Scientist: The target is a TNase-like domain-containing protein from unclassified Desulfobulbaceae, possibly a single domain of it: MLKIHFLLLFLTCVMWFSEGHADPTFTAVVTKIIDGDSIVVKNGKKYIEVRFYGIDCPEWNQHSATLAKRYIKSWIYKKKVVIAPQYHDSYGRLVALIEHNGQDVNGGLVKSGMAWVYPKYCKKKVCEKWREDQSSAKGESRGLWESMEPVPPWQWKRMHH

The starting design is an 87-residue minibinder: MPSREELLELLRRFEEEFDEAFNAIFAQLFEAADEAEEEAEENEEDGEPGEEAQALLQAYDDLLVELLRYRRRFRRFMRELREELQQ

A model of the two together, with the target as the first chain:
Amino acid sequence: MLKIHFLLLFLTCVMWFSEGHADPTFTAVVTKIIDGDSIVVKNGKKYIEVRFYGIDCPEWNQHSATLAKRYIKSWIYKKKVVIAPQYHDSYGRLVALIEHNGQDVNGGLVKSGMAWVYPKYCKKKVCEKWREDQSSAKGESRGLWESMEPVPPWQWKRMHH
Amino acid sequence: MPSREELLELLRRFEEEFDEAFNAIFAQLFEAADEAEEEAEENEEDGEPGEEAQALLQAYDDLLVELLRYRRRFRRFMRELREELQQ
């Protein structure tokens, strides 16, 4: 009786740890740039749609959208990237942190002026650094900050419906 | 009349079969698009692909995007249906 209780407790504990783990990081090849904040990666036989955690890219005009898409294509298209899953969104997309050659791709898009930090969803400690990088990109007029009055993507969507 | 558990299992199998078919089709189209892109780069004149090559590359891009939109709609529909069956 006592040995059975220890076994049941151990099995419960193991199952709890297993169920509580976040999805592990994995390496995959970038096979398509959908836009400046979403890509498709190939992992084995699966094609996975991935959205960059905590950032948002402009959609309001062809010039800004083309710049962001071209920038990320030149950086990671057909390259191996490390995907750190965070969660799945309501569309079933994998929202993730992405690295290439040890470099933070999410943060790099912000630093280059190709994306905004999205305040509603960017709640990790790294978001503080990304906000600083965003301020630097704005101060140096990089990427989307070349416009005198750029509109955040979420504000632009409200203005155009 | 099938039970709720039987319906949920049928939906699970349908999703698995859909995902397998989707990935196989996407792989073929991506490989064809990649070959077309490489050929267009090899035959560039004055730094650009010809008009027919540009149209073909655009058609592949449009098709791949539409496949991804279709998978999103399918997954949303399947999620909503499962949630309804589990109430």

How does it sit?

Colleague: Every structure and binding effect here is computed, not measured. Two binder helices lie against the target's strands and loops. On the first, F26 and A27 touch target Y47, F30 rests on target T31, and N23 hydrogen-bonds to the backbone of target Y47. On the second, L68 covers target I34 and V40, while R72 pairs with target E49. Binder D34, E37 and D61 form salt bridges to target lysines. Each design is compared with the best so far, the reference.

Scientist: What does L68Y do?

Colleague: It is predicted to bind much more weakly. Leucine fits against the hydrophobic I34 and V40 of the target, whereas the tyrosine design has no reliable placement. The larger, polar-tipped ring probably cannot fit there.

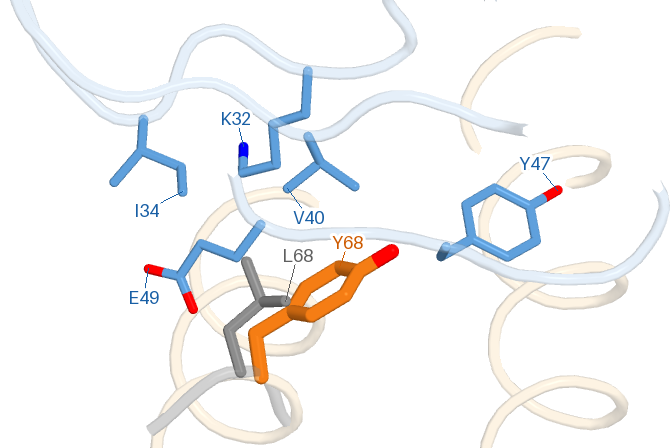
L68Y laid onto the reference pose by target K32, I34, V40, Y47 and E49, with the old side chain gray, the new orange and the target blue. Each close-up shows one of several predicted models, with close polar atoms joined by dashes; only those that persist from model to model count as bonds in the text.

Scientist: And V65D+R76H, on the second helix?

Colleague: That design is predicted to bind much more tightly and becomes the reference. Valine only grazes target K32, but aspartate forms a salt bridge with it. H76 brushes target S90, where arginine has no lasting contact. Charge pairing is a plausible cause, though neither edit is tested alone.

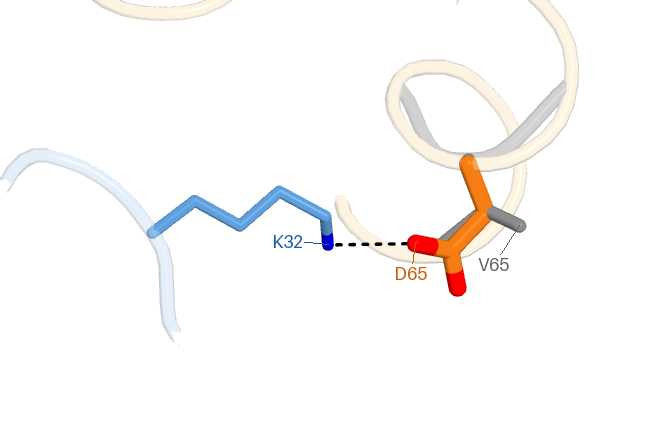
V65D beside target K32.

Scientist: What about N23E+R75H?

Colleague: The pair is predicted to bind more weakly. N23 lies against target K45 and K46 and hydrogen-bonds to the backbone of target Y47. Glutamate, longer and lacking the amide donor, loses that bond and hardly touches the loop. H75 sits closer against target Y91 and G92 than arginine does, but binder R71 and R79 lose their bonds to the target backbone.

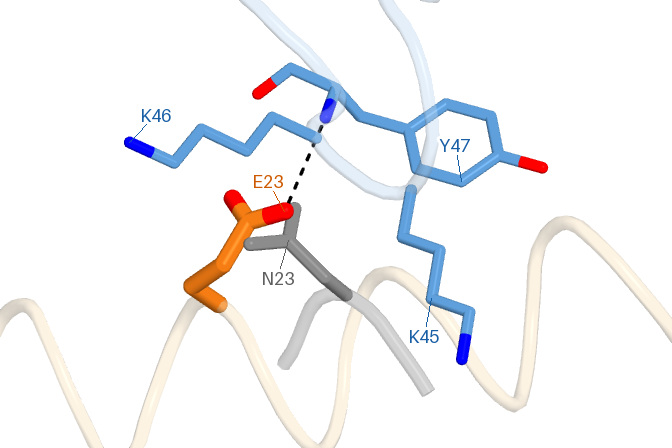
N23E near target K45, K46 and Y47.

Scientist: And R75H alone?

Colleague: This one is predicted to bind more tightly, so it is the new reference, and N23E looks responsible for the preceding loss. Either side chain at 75 only skims target Y91 and G92. However, neighbouring H76 now rests on target Y91 and bonds to the backbone of target S90, as R79 gives up its own bond there. The benefit may be indirect.

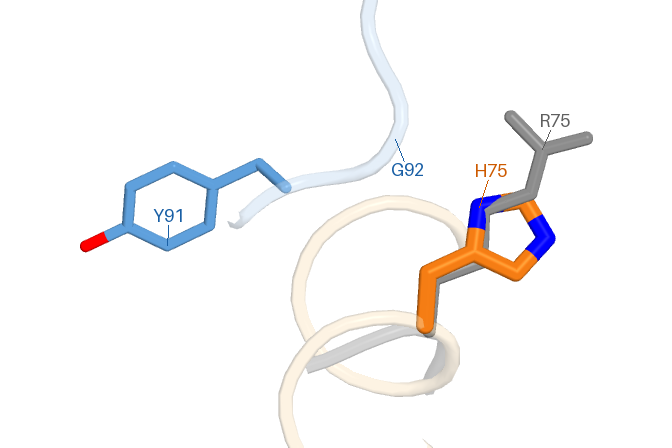
R75H beside target Y91 and G92.

Scientist: How does N23L+R72K fare?

Colleague: It is predicted to bind far more weakly. Leucine has no polar group for the backbone bond and loses touch with the target. K72 lacks arginine's salt bridge to target E49, which binder R71 takes over, and puts its charge near the like-charged target R93. Either edit could be costly.

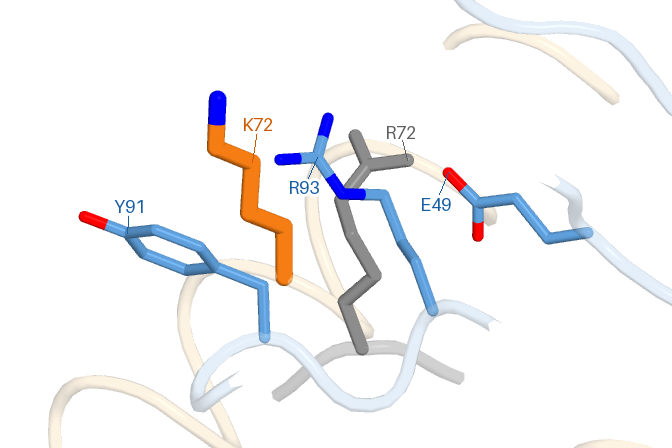
R72K among target E49, Y91 and R93.

Scientist: What happens with A27L+L68Y?

Colleague: Again the design is predicted to bind much more weakly, with no dependable pose. In the reference, A27 touches target Y47 and L68 meets target K32, I34 and V40. L68Y is damaging by itself, so this says little about A27L.

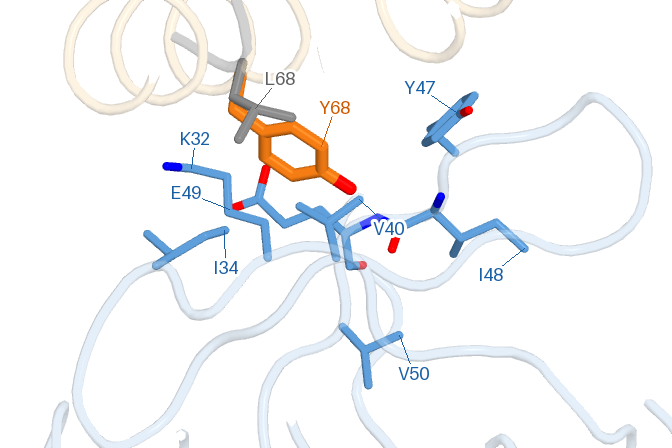
L68Y laid onto the reference pose near target K32, I34, V40, Y47 and E49.

Scientist: And D65Y+L68Y?

Colleague: That too is predicted to bind far more weakly, and its placement is uncertain. Tyrosine cannot reproduce D65's salt bridge to target K32, but the suspected crowding at 68 could account for the result alone.

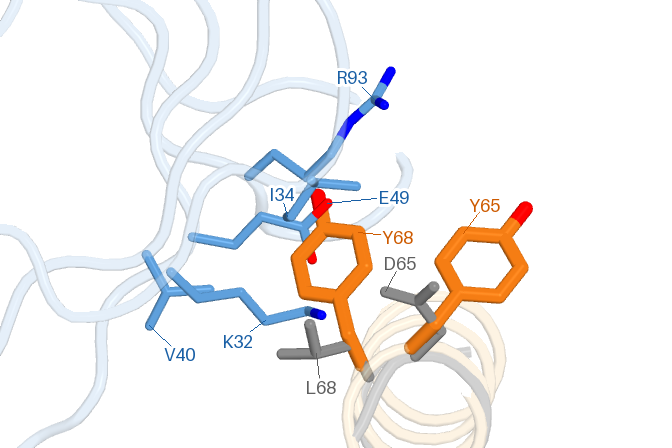
D65Y and L68Y laid onto the reference pose near target K32, I34, V40, E49 and R93.

Scientist: What of A27D+D61R?

Colleague: The design is predicted to bind much more weakly, and no convincing pose emerges. D61 pairs with target K32 and K69, which would likely repel arginine. Aspartate at 27 would press a charge against target Y47, where alanine makes nonpolar contact. The effects cannot be separated.

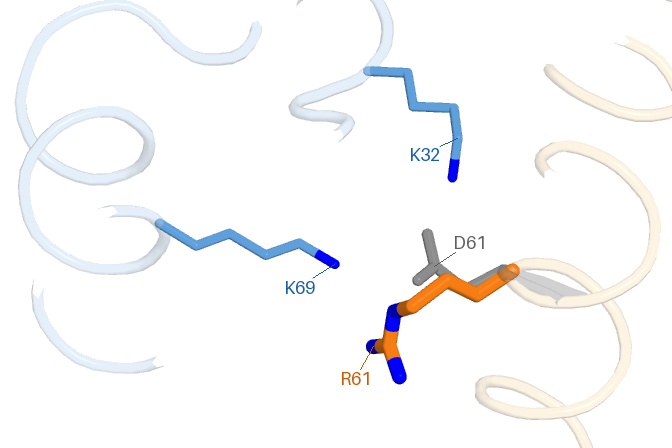
D61R laid onto the reference pose near target K32 and K69.

Scientist: What does R79F do?

Colleague: It is predicted to bind about as tightly as the reference and is not kept. Both side chains lie against target S90, so the charge seems dispensable. Binder L68 and H75 gain packing, while D61 loses a salt bridge and H76 its backbone bond.

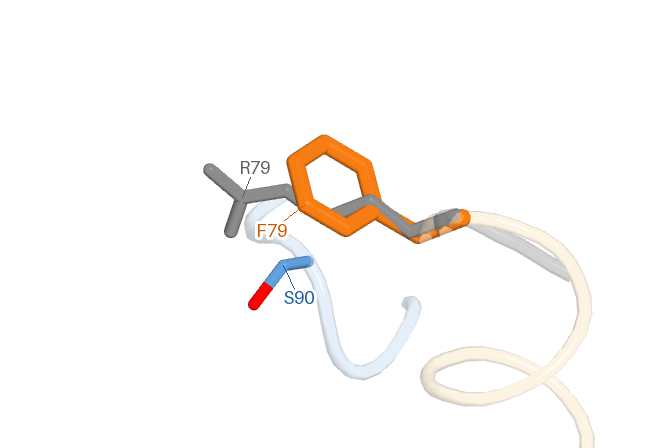
R79F beside target S90, with the old binder laid onto the new pose.

Scientist: And F26Y+E37H, on the first helix?

Colleague: Predicted binding hardly changes, so the reference stays. Tyrosine retains phenylalanine's contacts with target V40 and Y47. Histidine gives up E37's salt bridges to target K73 and K78 and its hydrogen bond to target Y77. Those may contribute little, unless other changes compensate.

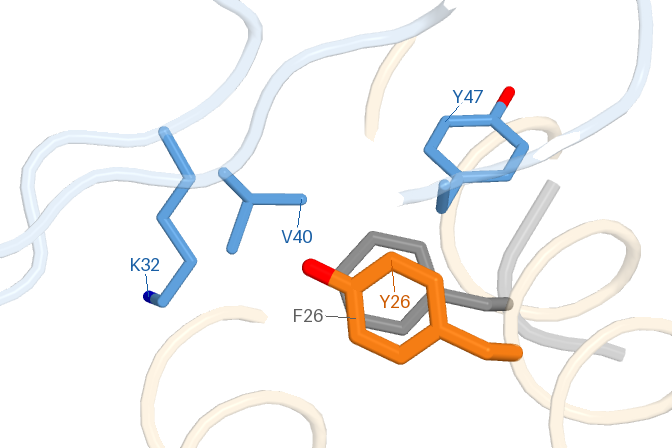
F26Y near target K32, V40 and Y47.

Scientist: How about M1G?

Colleague: It makes no real difference to predicted binding and is left out. Neither residue at this end of the binder engages the target.

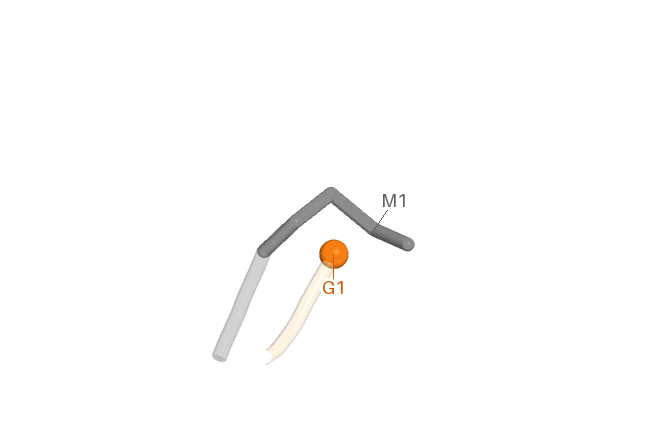
M1G, with no target residue close enough to draw.

Scientist: What about A21E+R79F?

Colleague: Together they are predicted to bind more tightly, giving a new reference. Neither alanine nor glutamate at 21 holds a target contact, and F79 lies on target S90 as arginine does. Binder N23 adds a bond to the backbone of target K45, L68 reaches target E49, and R71 shifts its backbone bond from target Y47 to G92. Since R79F alone is neutral, A21E appears to matter, at least in this pairing, but the contacts don't show why.

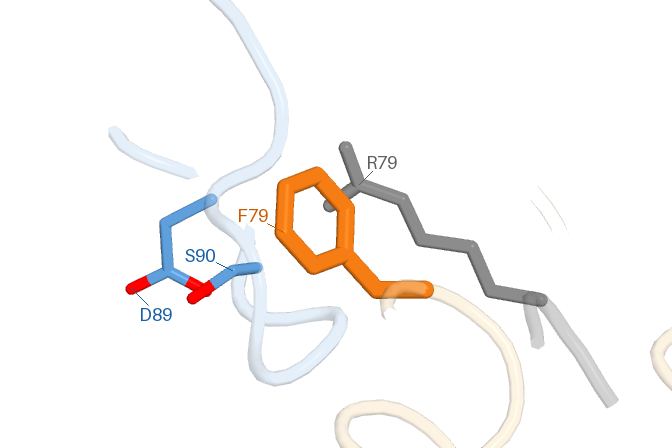
R79F near target D89 and S90.

Scientist: And L68A+F79L?

Colleague: This design is predicted to bind much more weakly. L68 spans target K32, I34, V40 and E49, while alanine only grazes I34 and E49, presumably leaving a gap. Leucine at 79 keeps phenylalanine's contact with target S90.

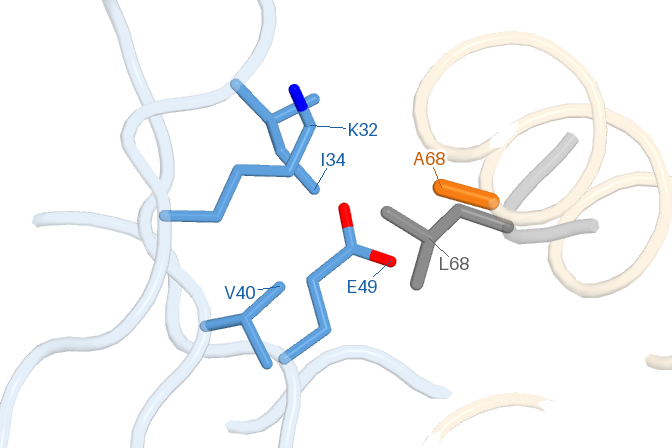
L68A facing target K32, I34, V40 and E49.

Scientist: What does E66A change?

Colleague: Predicted binding stays much the same, and the edit is not adopted. Despite following D65 in the helix, position 66 has no steady target contact with either side chain.

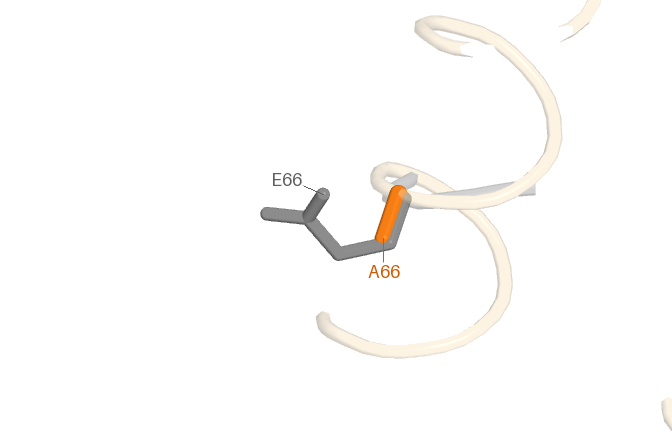
E66A, with no target residue within drawing range.

Scientist: And F30Q?

Colleague: It is predicted to bind about equally well, so the reference stands. Glutamine lies against target T31 and Y47 as phenylalanine does, suggesting that this spot needs no aromatic ring.

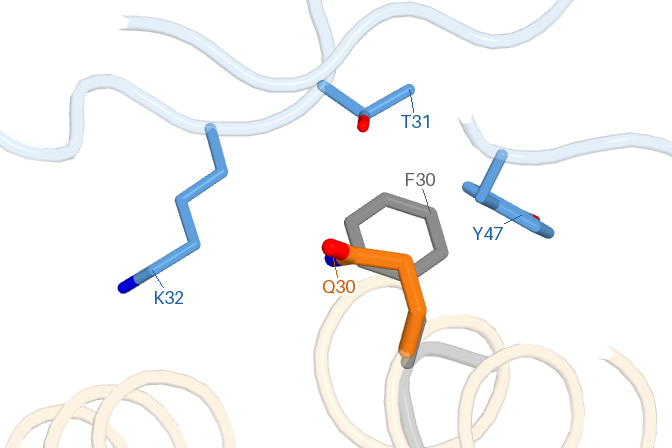
F30Q near target T31, K32 and Y47.

Scientist: How does P2L+L7K do?

Colleague: The prediction is essentially unchanged, and neither edit is kept. Both positions, near the start of the binder, stay clear of the target before and after.

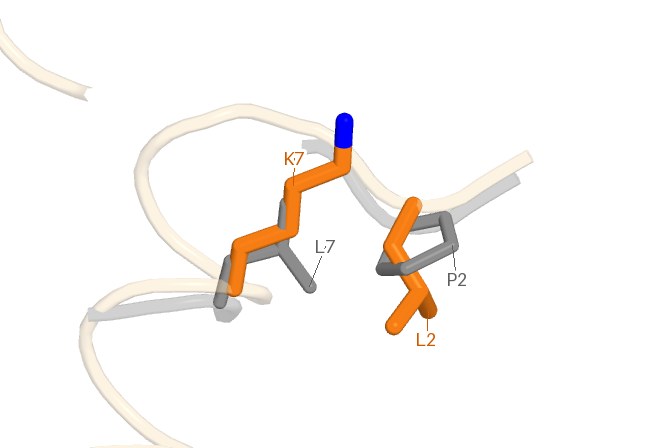
P2L and L7K, with no target residue near enough to show.

Scientist: What about L68A alone?

Colleague: It is predicted to bind far more weakly, so the earlier loss does not require F79L. Alanine again gives up leucine's contact with target K32 and V40. Binder F30 now touches both, evidently without compensating. With tyrosine also disfavored, the site seems to need a close match in size and shape.

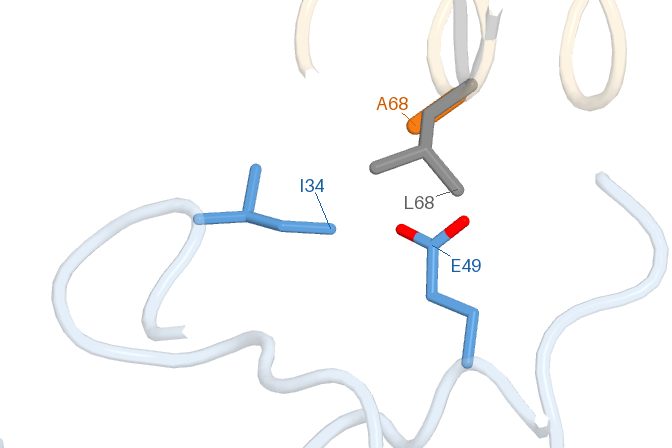
L68A near target I34 and E49, with the old binder laid onto the new pose.

Scientist: And N23W+R71H?

Colleague: They are predicted to bind more weakly. Tryptophan rests on target Y47 but loses asparagine's bonds to the backbone of target K45 and Y47. The shorter H71 loses arginine's bond to target G92 and just brushes target E49. Lost backbone bonding at either site could explain it.

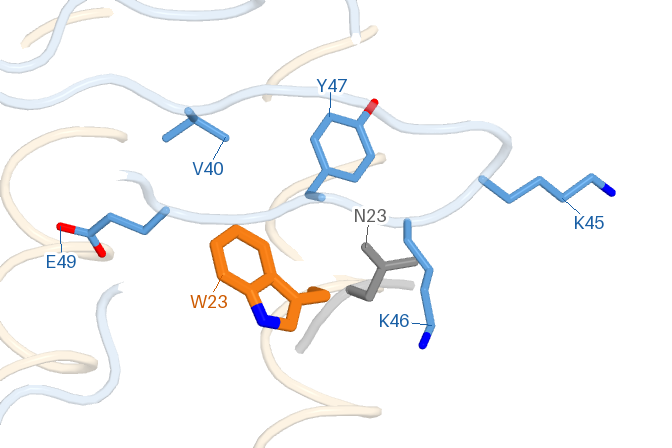
N23W near target V40, K45, K46, Y47 and E49.

Scientist: Which design is best overall?

Colleague: The one carrying A21E+V65D+R75H+R76H+R79F. It is predicted to bind much more tightly than the start, with a confidently modelled interface: MPSREELLELLRRFEEEFDEEFNAIFAQLFEAADEAEEEAEENEEDGEPGEEAQALLQAYDDLLDELLRYRRRFHHFMFELREELQQ

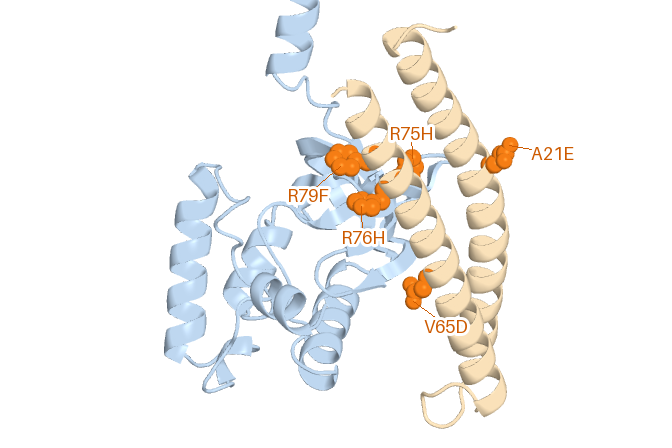
The final complex, with the target pale blue, the binder pale orange and side chains that differ from the start as orange spheres.

Scientist: So what does this target want from a binder?

Colleague: Most clearly, the predictions favor leucine at binder position 68, over target I34 and V40. They also favor acidic residues at 61 and 65 facing target K32, asparagine at 23 for the backbone of target K45 and Y47, and arginines at 71 and 72 for target G92 and E49, though that evidence comes from paired edits. Histidine is preferred at 75 by the target's S90 to G92 loop, and histidine at 76 and glutamate at 21 each arrive in a favorable pair. Binder positions 26, 30 and 79 touch the target but appear more tolerant.

The predictions argue against shrinking 68 to alanine or enlarging it to tyrosine. Less certainly, they warn against losing the backbone bonds at 23, burying a charge at 27, or pointing a positive charge from 61 at the target's lysines.